# Reading the interface of a minibinder for a Bacteroidales hydrolase

The target is a haloacid dehalogenase-like hydrolase from Bacteroidales, and the sequence used here may be one domain of it. Its binding site combines a largely nonpolar helix face, the exposed edge of a beta sheet and the loops nearby.

Target sequence: MHGGATLALAETVAGLGSMILCNPDEFVVGMQVSGNHISSAHEGDTVRAVGTIIHKGRSSHIWNVDVFTSTDKLVSSVRVVNSILKKR

Starting binder, 90 residues: GEAEAESEDRERLEYTFPAAELGSPVKILMALLRQLAQADQDPERLEQLLERVSFWFEARMAREASEEEVEEFKEFIEEMMKAVRKRMQQ

Predicted starting complex, target first:
Amino acid sequence: MHGGATLALAETVAGLGSMILCNPDEFVVGMQVSGNHISSAHEGDTVRAVGTIIHKGRSSHIWNVDVFTSTDKLVSSVRVVNSILKKR
Amino acid sequence: GEAEAESEDRERLEYTFPAAELGSPVKILMALLRQLAQADQDPERLEQLLERVSFWFEARMAREASEEEVEEFKEFIEEMMKAVRKRMQQ
Repeated sequence: MHGGATLALAETVAGLGSMILCNPDEFVVGMQVSGNHISSAHEGDTVRAVGTIIHKGRSSHIWNVDVFTSTDKLVSSVRVVNSILKKR
Repeated sequence: GEAEAESEDRERLEYTFPAAELGSPVKILMALLRQLAQADQDPERLEQLLERVSFWFEARMAREASEEEVEEFKEFIEEMMKAVRKRMQQ
């Protein structure tokens, strides 16, 4: 399993998380994704993605997203920074 | 088996899905939205979220997705919106 796949997973989890937290007049723009790929998961396995907001600012959110195998082996740990913009 | 979202739960998100789907960000997004829709009891809030997700998808994912994946996502969103709006008519 490629490291790029877990970065995309993390970006998606954090993006959705920020969209859930947004007010109706706000929208999310991804700014930065950075992470470490630690181990692999087999294609027959399930994975568990855990997103935790580290910073919930007025104009930015910072998320940490960890991805684990079904046996709690860490696959990837990713930091995602989202900008929160207002329509006006 | 999904947790209902509360204000404290919104600061920590947990999702599970098959590792085989990690190769497609579009499939990941659709799987996450299915889990939220099954847990969500407020159709008006879900409708607003789906609109926001659709905008985000066009801004972030569509240019990296295949034409087939973009069409698949649009059909998925249309079906979810139809279901949500039907619930709102009760």

All structures and binding effects described here are computed, and none is measured.

In the starting model, a binder strand pairs with the target's sheet through backbone hydrogen bonds, while two binder helices cover the target helix from Ala8 to Ile20. Each mutant carries one mutation in the binder and is compared with the parent sequence, meaning the best design up to that point.

## The first helix and the loop before it

Would isoleucine in place of Pro25 help or hurt the predicted interaction? Neither, really. Pro25, in the binder's first helix, rests against target Ala8, whereas isoleucine only grazes target Thr12. Neither contact appears to count for much, and proline stays.

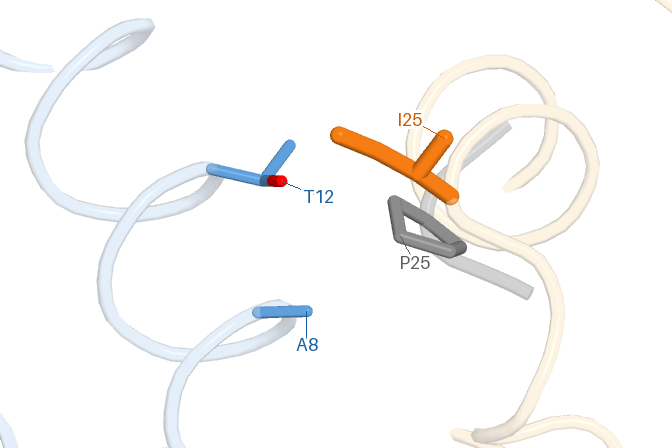
Isoleucine (orange) in place of binder Pro25 (gray), with target Ala8 and Thr12 in blue. Dashes in these pictures mark polar contacts in a single prediction; the text follows the consensus of the predictions, so the two can differ.

Is modelled binding worse or better with serine in place of Leu22? It is essentially unchanged. This loop leucine touches target Met1, Leu9 and Val47, and the small, polar serine keeps only Met1. A new backbone hydrogen bond between binder Ala20 and target Glu43 may offset the lost packing. The parent keeps leucine.

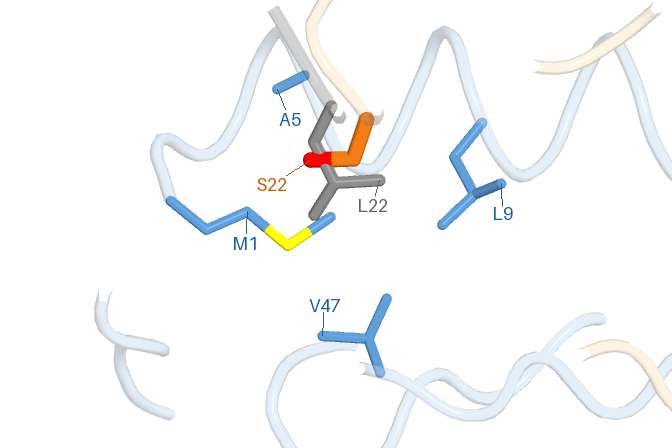
Serine in place of binder Leu22, with target Met1, Ala5, Leu9 and Val47.

Would a mutant with phenylalanine in place of Leu32 be a stronger or a weaker candidate? Weaker, the prediction suggests. From the first helix, Leu32 fits against target Thr12, Val13 and Leu16. Phenylalanine keeps the latter two but loses Thr12. Both side chains are hydrophobic, so the likely problem is shape, with a broad, rigid ring fitting this surface less well. Leucine is retained.

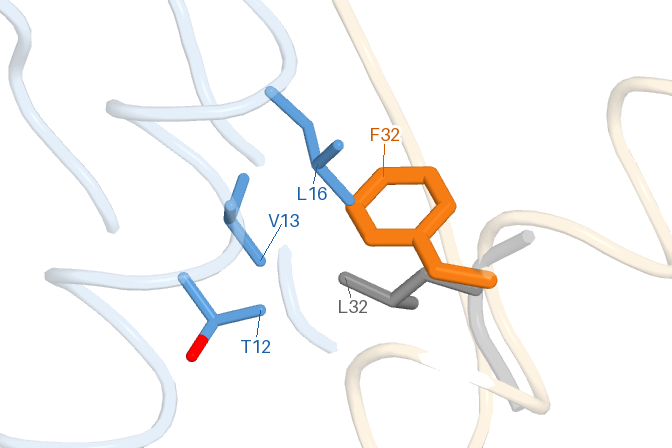
Phenylalanine in place of binder Leu32, with target Thr12, Val13 and Leu16.

## The second helix and the loops flanking the strand

What is the verdict on tryptophan in place of Arg52? Unfavorable, with weaker binding predicted. Arg52, in the binder's second helix, lies against target Met19 and Cys22 and donates a hydrogen bond to the Met19 backbone. Tryptophan instead contacts target Gly15, Met19 and Val28 and bonds to the Val28 backbone.

The wider interface shifts too. Binder Arg45 and Gln48 gain hydrogen bonds to the target backbone, but binder Leu36 and Leu49 lose target Ile20, and binder Leu22 loses target Leu9. Accommodating the bulky ring may cost more in packing than the new bonds return. The mutation is dropped.

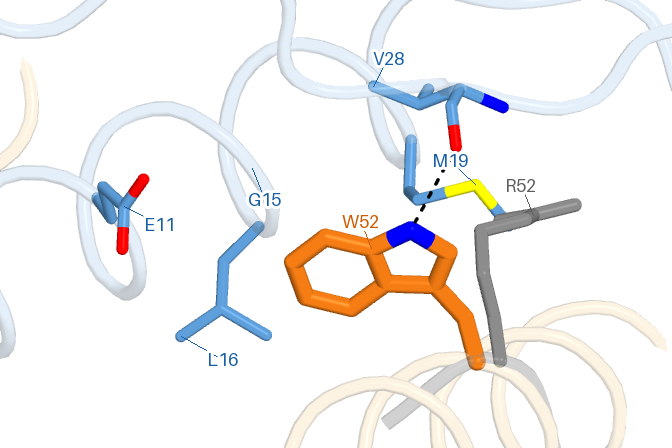
Tryptophan in place of binder Arg52, with the old binder laid onto the new pose and target Glu11, Gly15, Leu16, Met19 and Val28 drawn.

With aspartate in place of Glu11, how does the binder compare with the parent sequence? It is predicted to bind comparably. In the loop before the binder's strand, either residue touches target Ile53 and pairs with its backbone. Aspartate adds a salt bridge to target Lys56 without evident benefit, so glutamate stays.

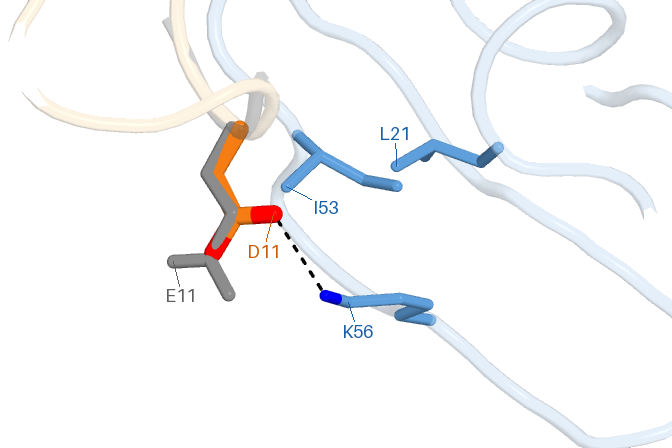
Aspartate in place of binder Glu11, with target Leu21, Ile53 and Lys56.

Would proline in place of Arg10 help or hurt? Neither, according to the model. Both residues lean on target Ile20 and Leu21 from the same binder loop. That patch is nonpolar, so the proline ring can plausibly do the job of arginine's hydrocarbon stem. The parent is unchanged.

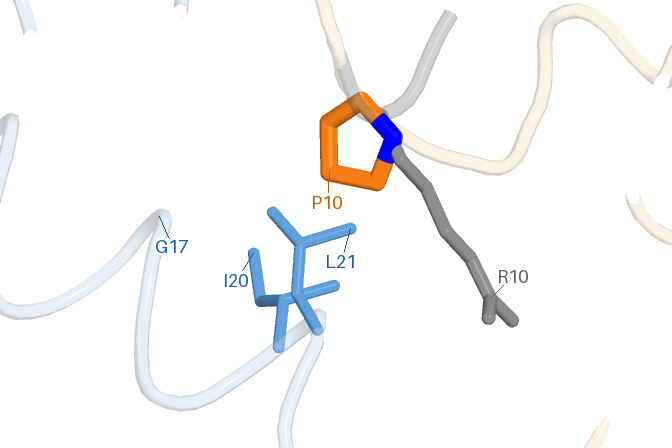
Proline in place of binder Arg10, with target Gly17, Ile20 and Leu21.

Is predicted binding worse or better with lysine in place of Ala20? It is about the same. In the loop after the binder's strand, alanine only brushes target Glu43, and lysine makes fuller contact. The opposite charges look attractive, but no salt bridge appears in the model. Alanine stays.

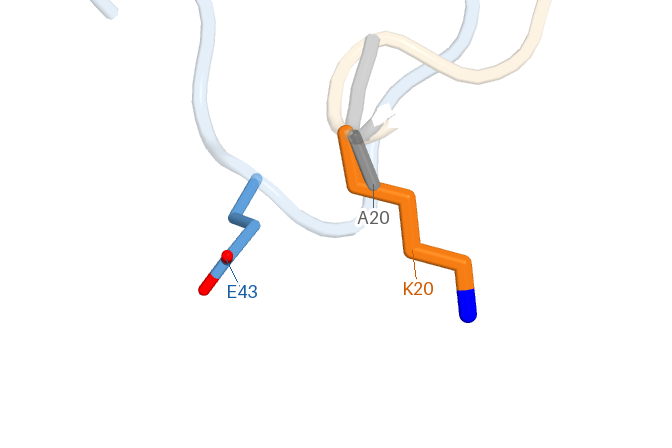
Lysine in place of binder Ala20, with target Glu43.

Would isoleucine in place of Leu49 make a stronger or a weaker candidate? The two seem equivalent in computed binding. Leu49, on the second helix, meets target Met19 and Ile20. Isoleucine holds only Ile20, while binder Arg45 gains a hydrogen bond to that residue's backbone, perhaps making an even trade. The mutation is not carried forward.

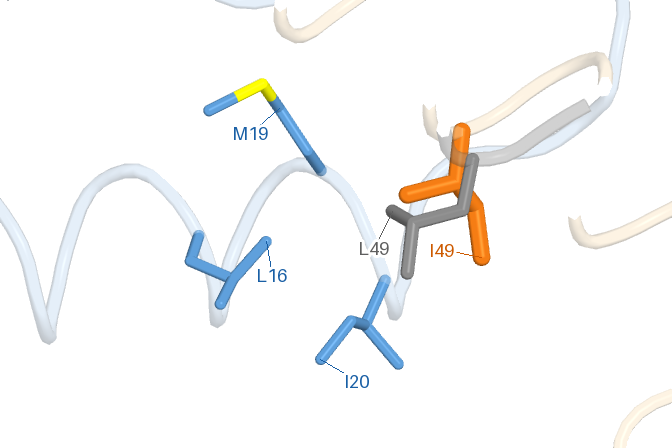
Isoleucine in place of binder Leu49, with target Leu16, Met19 and Ile20.

What is the verdict on lysine in place of Arg10? Neutral, with predicted binding unchanged. Lysine preserves the charge but gives up arginine's contact with target Ile20 and scarcely reaches target Leu21. Together with the proline mutant, this suggests that the side chain here contributes little. Arginine remains.

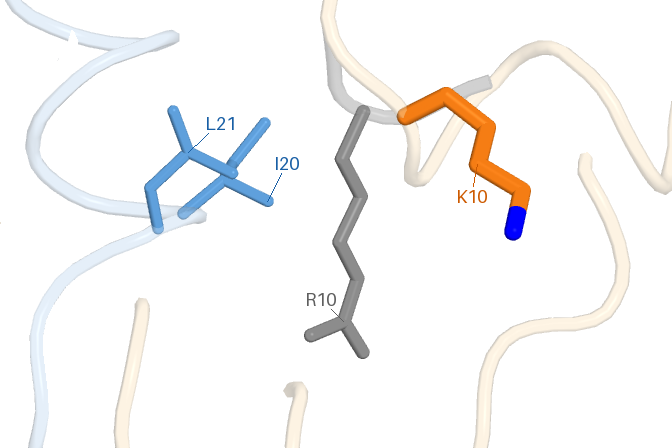
Lysine in place of binder Arg10, with target Ile20 and Leu21.

With valine in place of Leu49, how does the mutant compare with its parent? Comparable binding is expected. Like isoleucine, valine keeps target Ile20 and loses Met19, and binder Arg45 again bonds to the Ile20 backbone. Binder Ile28 and Leu33 pick up target Ala8 and Leu16, respectively, while binder Arg60 loses its salt bridge to target Glu11. The position seems tolerant of different aliphatic shapes, and the parent keeps leucine.

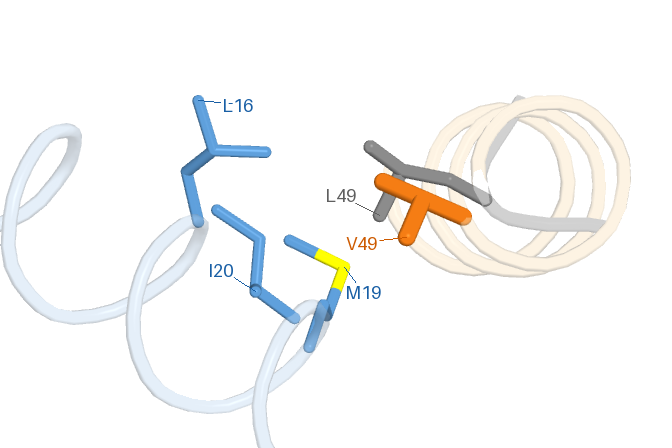
Valine in place of binder Leu49, with target Leu16, Met19 and Ile20.

Would leucine in place of Ala19 help or hurt the modelled interaction? It does neither. In the loop after the strand, alanine sits against target Glu43, whereas the longer leucine reaches target His2 and Ala41. Both make the same backbone hydrogen bond with target Asp45, which may matter more than where the side chain lands. Alanine is kept.

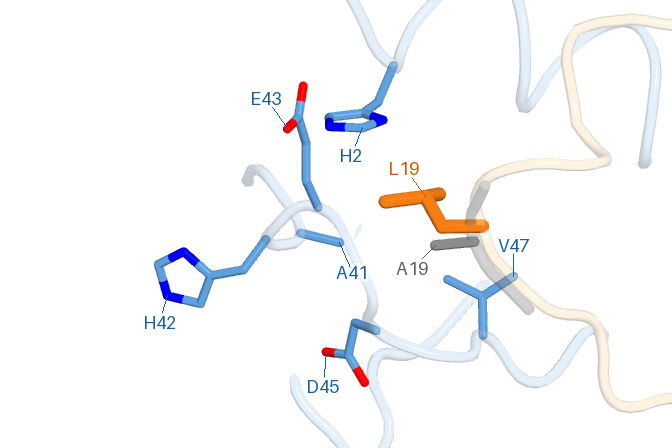
Leucine in place of binder Ala19, with target His2, Ala41, Glu43, Asp45 and their neighbors.

Is binding worse or better with lysine in place of Arg52? It is predicted to be far better. Arginine hydrogen bonds to the backbone of target Met19, while lysine bonds to the backbones of target Met19, Cys22 and Asn23 and lies against Met19 and Pro24. Elsewhere, binder Ala20 gains a backbone hydrogen bond with target Glu43, and binder Leu22 and Ile28 gain contact with target Ala5 and Ala8, respectively.

Where a helix ends and turns into a loop, backbone carbonyls often lack partners. Lysine's compact ammonium group probably fits among these oxygens better than arginine's flat guanidinium or tryptophan's ring. This mutant becomes the parent sequence.

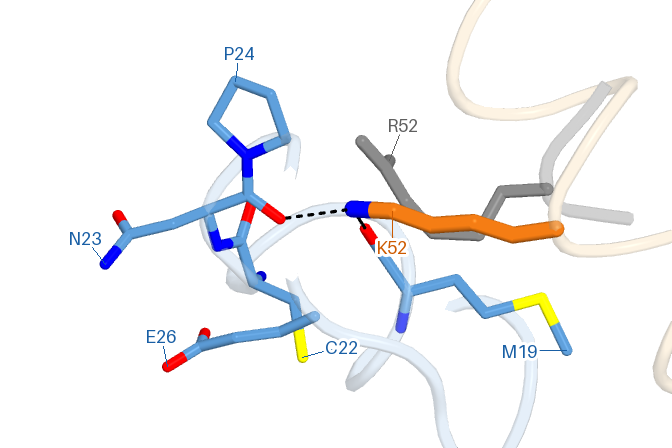
Lysine in place of binder Arg52, with target Met19, Cys22, Asn23, Pro24 and Glu26.

## The target's helix face and sheet edge

Would glutamine in place of Leu32 make a stronger or a weaker candidate? Weaker, by prediction. In the current parent, Leu32 touches target Leu9, Thr12, Val13 and Leu16. Glutamine adds a hydrogen bond to Thr12 but loses Leu9, and contacts around binder Phe17 and Leu22 rearrange. Burying an amide among mostly nonpolar neighbors probably costs more than the bond repays. Leucine stays.

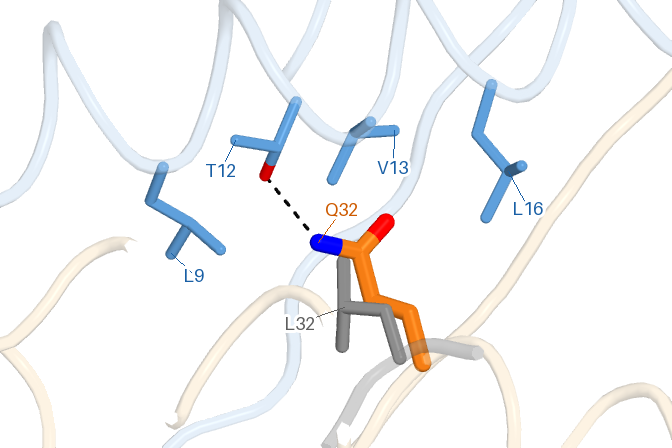
Glutamine in place of binder Leu32, with target Leu9, Thr12, Val13 and Leu16.

What is the verdict on valine in place of Ala19? Neutral, as computed binding hardly moves. Valine keeps alanine's contact with target Glu43, adds target His42 and Asp45, and preserves the backbone bond to Asp45. As with leucine, extra bulk here brings no apparent reward, and alanine remains.

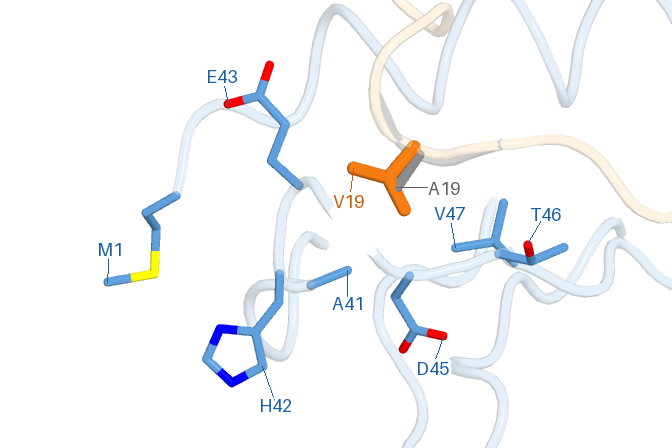
Valine in place of binder Ala19, with target His42, Glu43, Asp45 and surrounding residues.

With isoleucine in place of Leu22, how does the binder compare with the parent sequence? It is predicted to bind far worse. Isoleucine retains leucine's contacts with target Met1, Ala5 and Leu9 and even adds Val47, so its own contacts do not explain the drop.

Elsewhere some contacts are gained, but binder Ala20 loses its backbone bond to target Glu43, and binder Ile28 and Leu32 lose target Ala8 and Leu9, respectively. Branching next to the backbone may disturb this loop and the adjoining helix. That would fit the tolerance of unbranched serine, although serine is tested in a different parent. Leucine is retained.

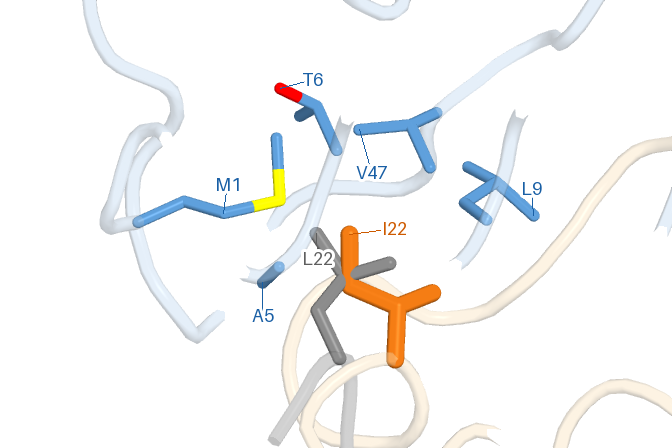
Isoleucine in place of binder Leu22, with target Met1, Ala5, Thr6, Leu9 and Val47.

Would aspartate in place of binder Glu11 help or hurt in the parent carrying Lys52? It hurts predicted binding. Here glutamate already forms a salt bridge with target Lys56. Aspartate keeps it, along with the packing and backbone bond to target Ile53, so the contacts offer no explanation. A mutation that is neutral in one parent need not be neutral in another. Glutamate stays.

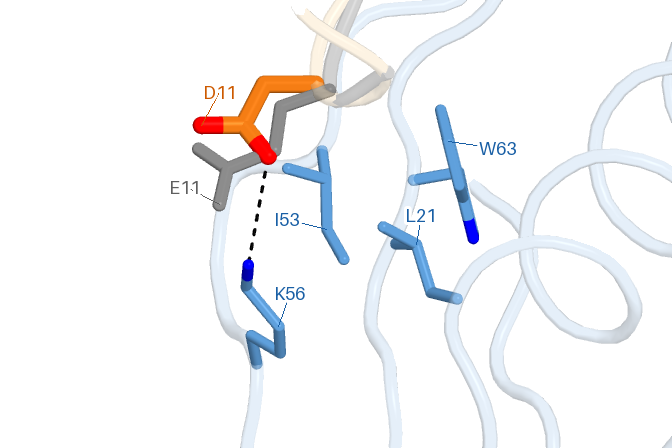
Aspartate in place of binder Glu11, with target Leu21, Ile53, Lys56 and Trp63.

Is modelled binding worse or better with phenylalanine in place of Tyr15? Better. On the binder's strand, both residues rest against target Val13 and pair with the backbone of target Ala49. Binder Leu33 gains target Leu16, while binder Leu13 and Thr16 lose target Trp63 and Arg48, respectively. These shifts do not clearly account for the gain, though removing the hydroxyl may suit the nonpolar surface around Val13. The mutation is carried forward.

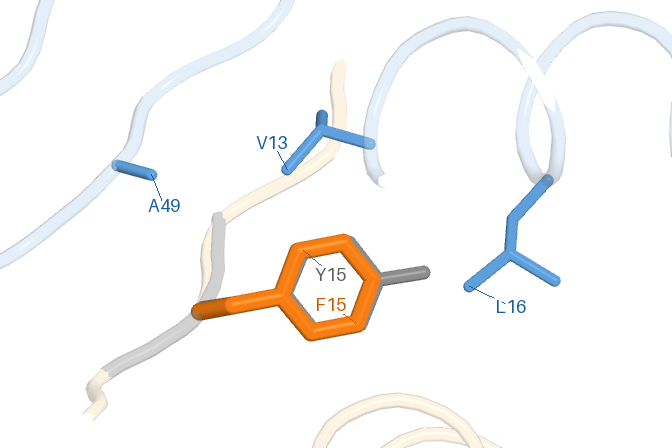
Phenylalanine in place of binder Tyr15, with target Val13, Leu16 and Ala49.

## The whole interface

The best design has lysine in place of Arg52 and phenylalanine in place of Tyr15. It is predicted to bind far better than the starting binder, and its interface is modelled with confidence.

Final sequence: GEAEAESEDRERLEFTFPAAELGSPVKILMALLRQLAQADQDPERLEQLLEKVSFWFEARMAREASEEEVEEFKEFIEEMMKAVRKRMQQ

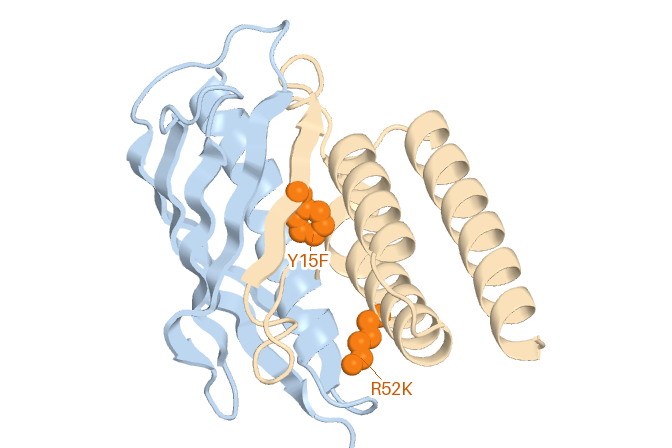
The final complex, with the target in pale blue, the binder in pale orange and the changed side chains, Phe15 and Lys52, as orange spheres.

The predictions favor a binder that pairs with the target's sheet edge, covers its helix and offers hydrogen bonds to the backbone just beyond that helix. Binder Glu11, Leu13, Phe15, Phe17 and Ala19 pair with the backbones of target Ile53, Gly51, Ala49, Val47 and Asp45. Along this stretch, phenylalanine is preferred to tyrosine at position 15, and glutamate is safer than aspartate at position 11.

Over the target helix, the models place hydrophobic side chains, including binder Ile28, Leu29, Leu32, Leu36, Leu49 and Trp56. Position 32 favors leucine over both an aromatic ring and a polar amide. The largest predicted gain comes from lysine at binder position 52, which in the final model bonds to the backbones of target Cys22 and Asn23.

Binder positions 10, 19, 20, 25 and 49 accept the substitutions tried without a predicted benefit. The predictions argue against tryptophan at 52, phenylalanine or glutamine at 32, and especially isoleucine at 22, where a seemingly conservative mutation carries a large computed cost.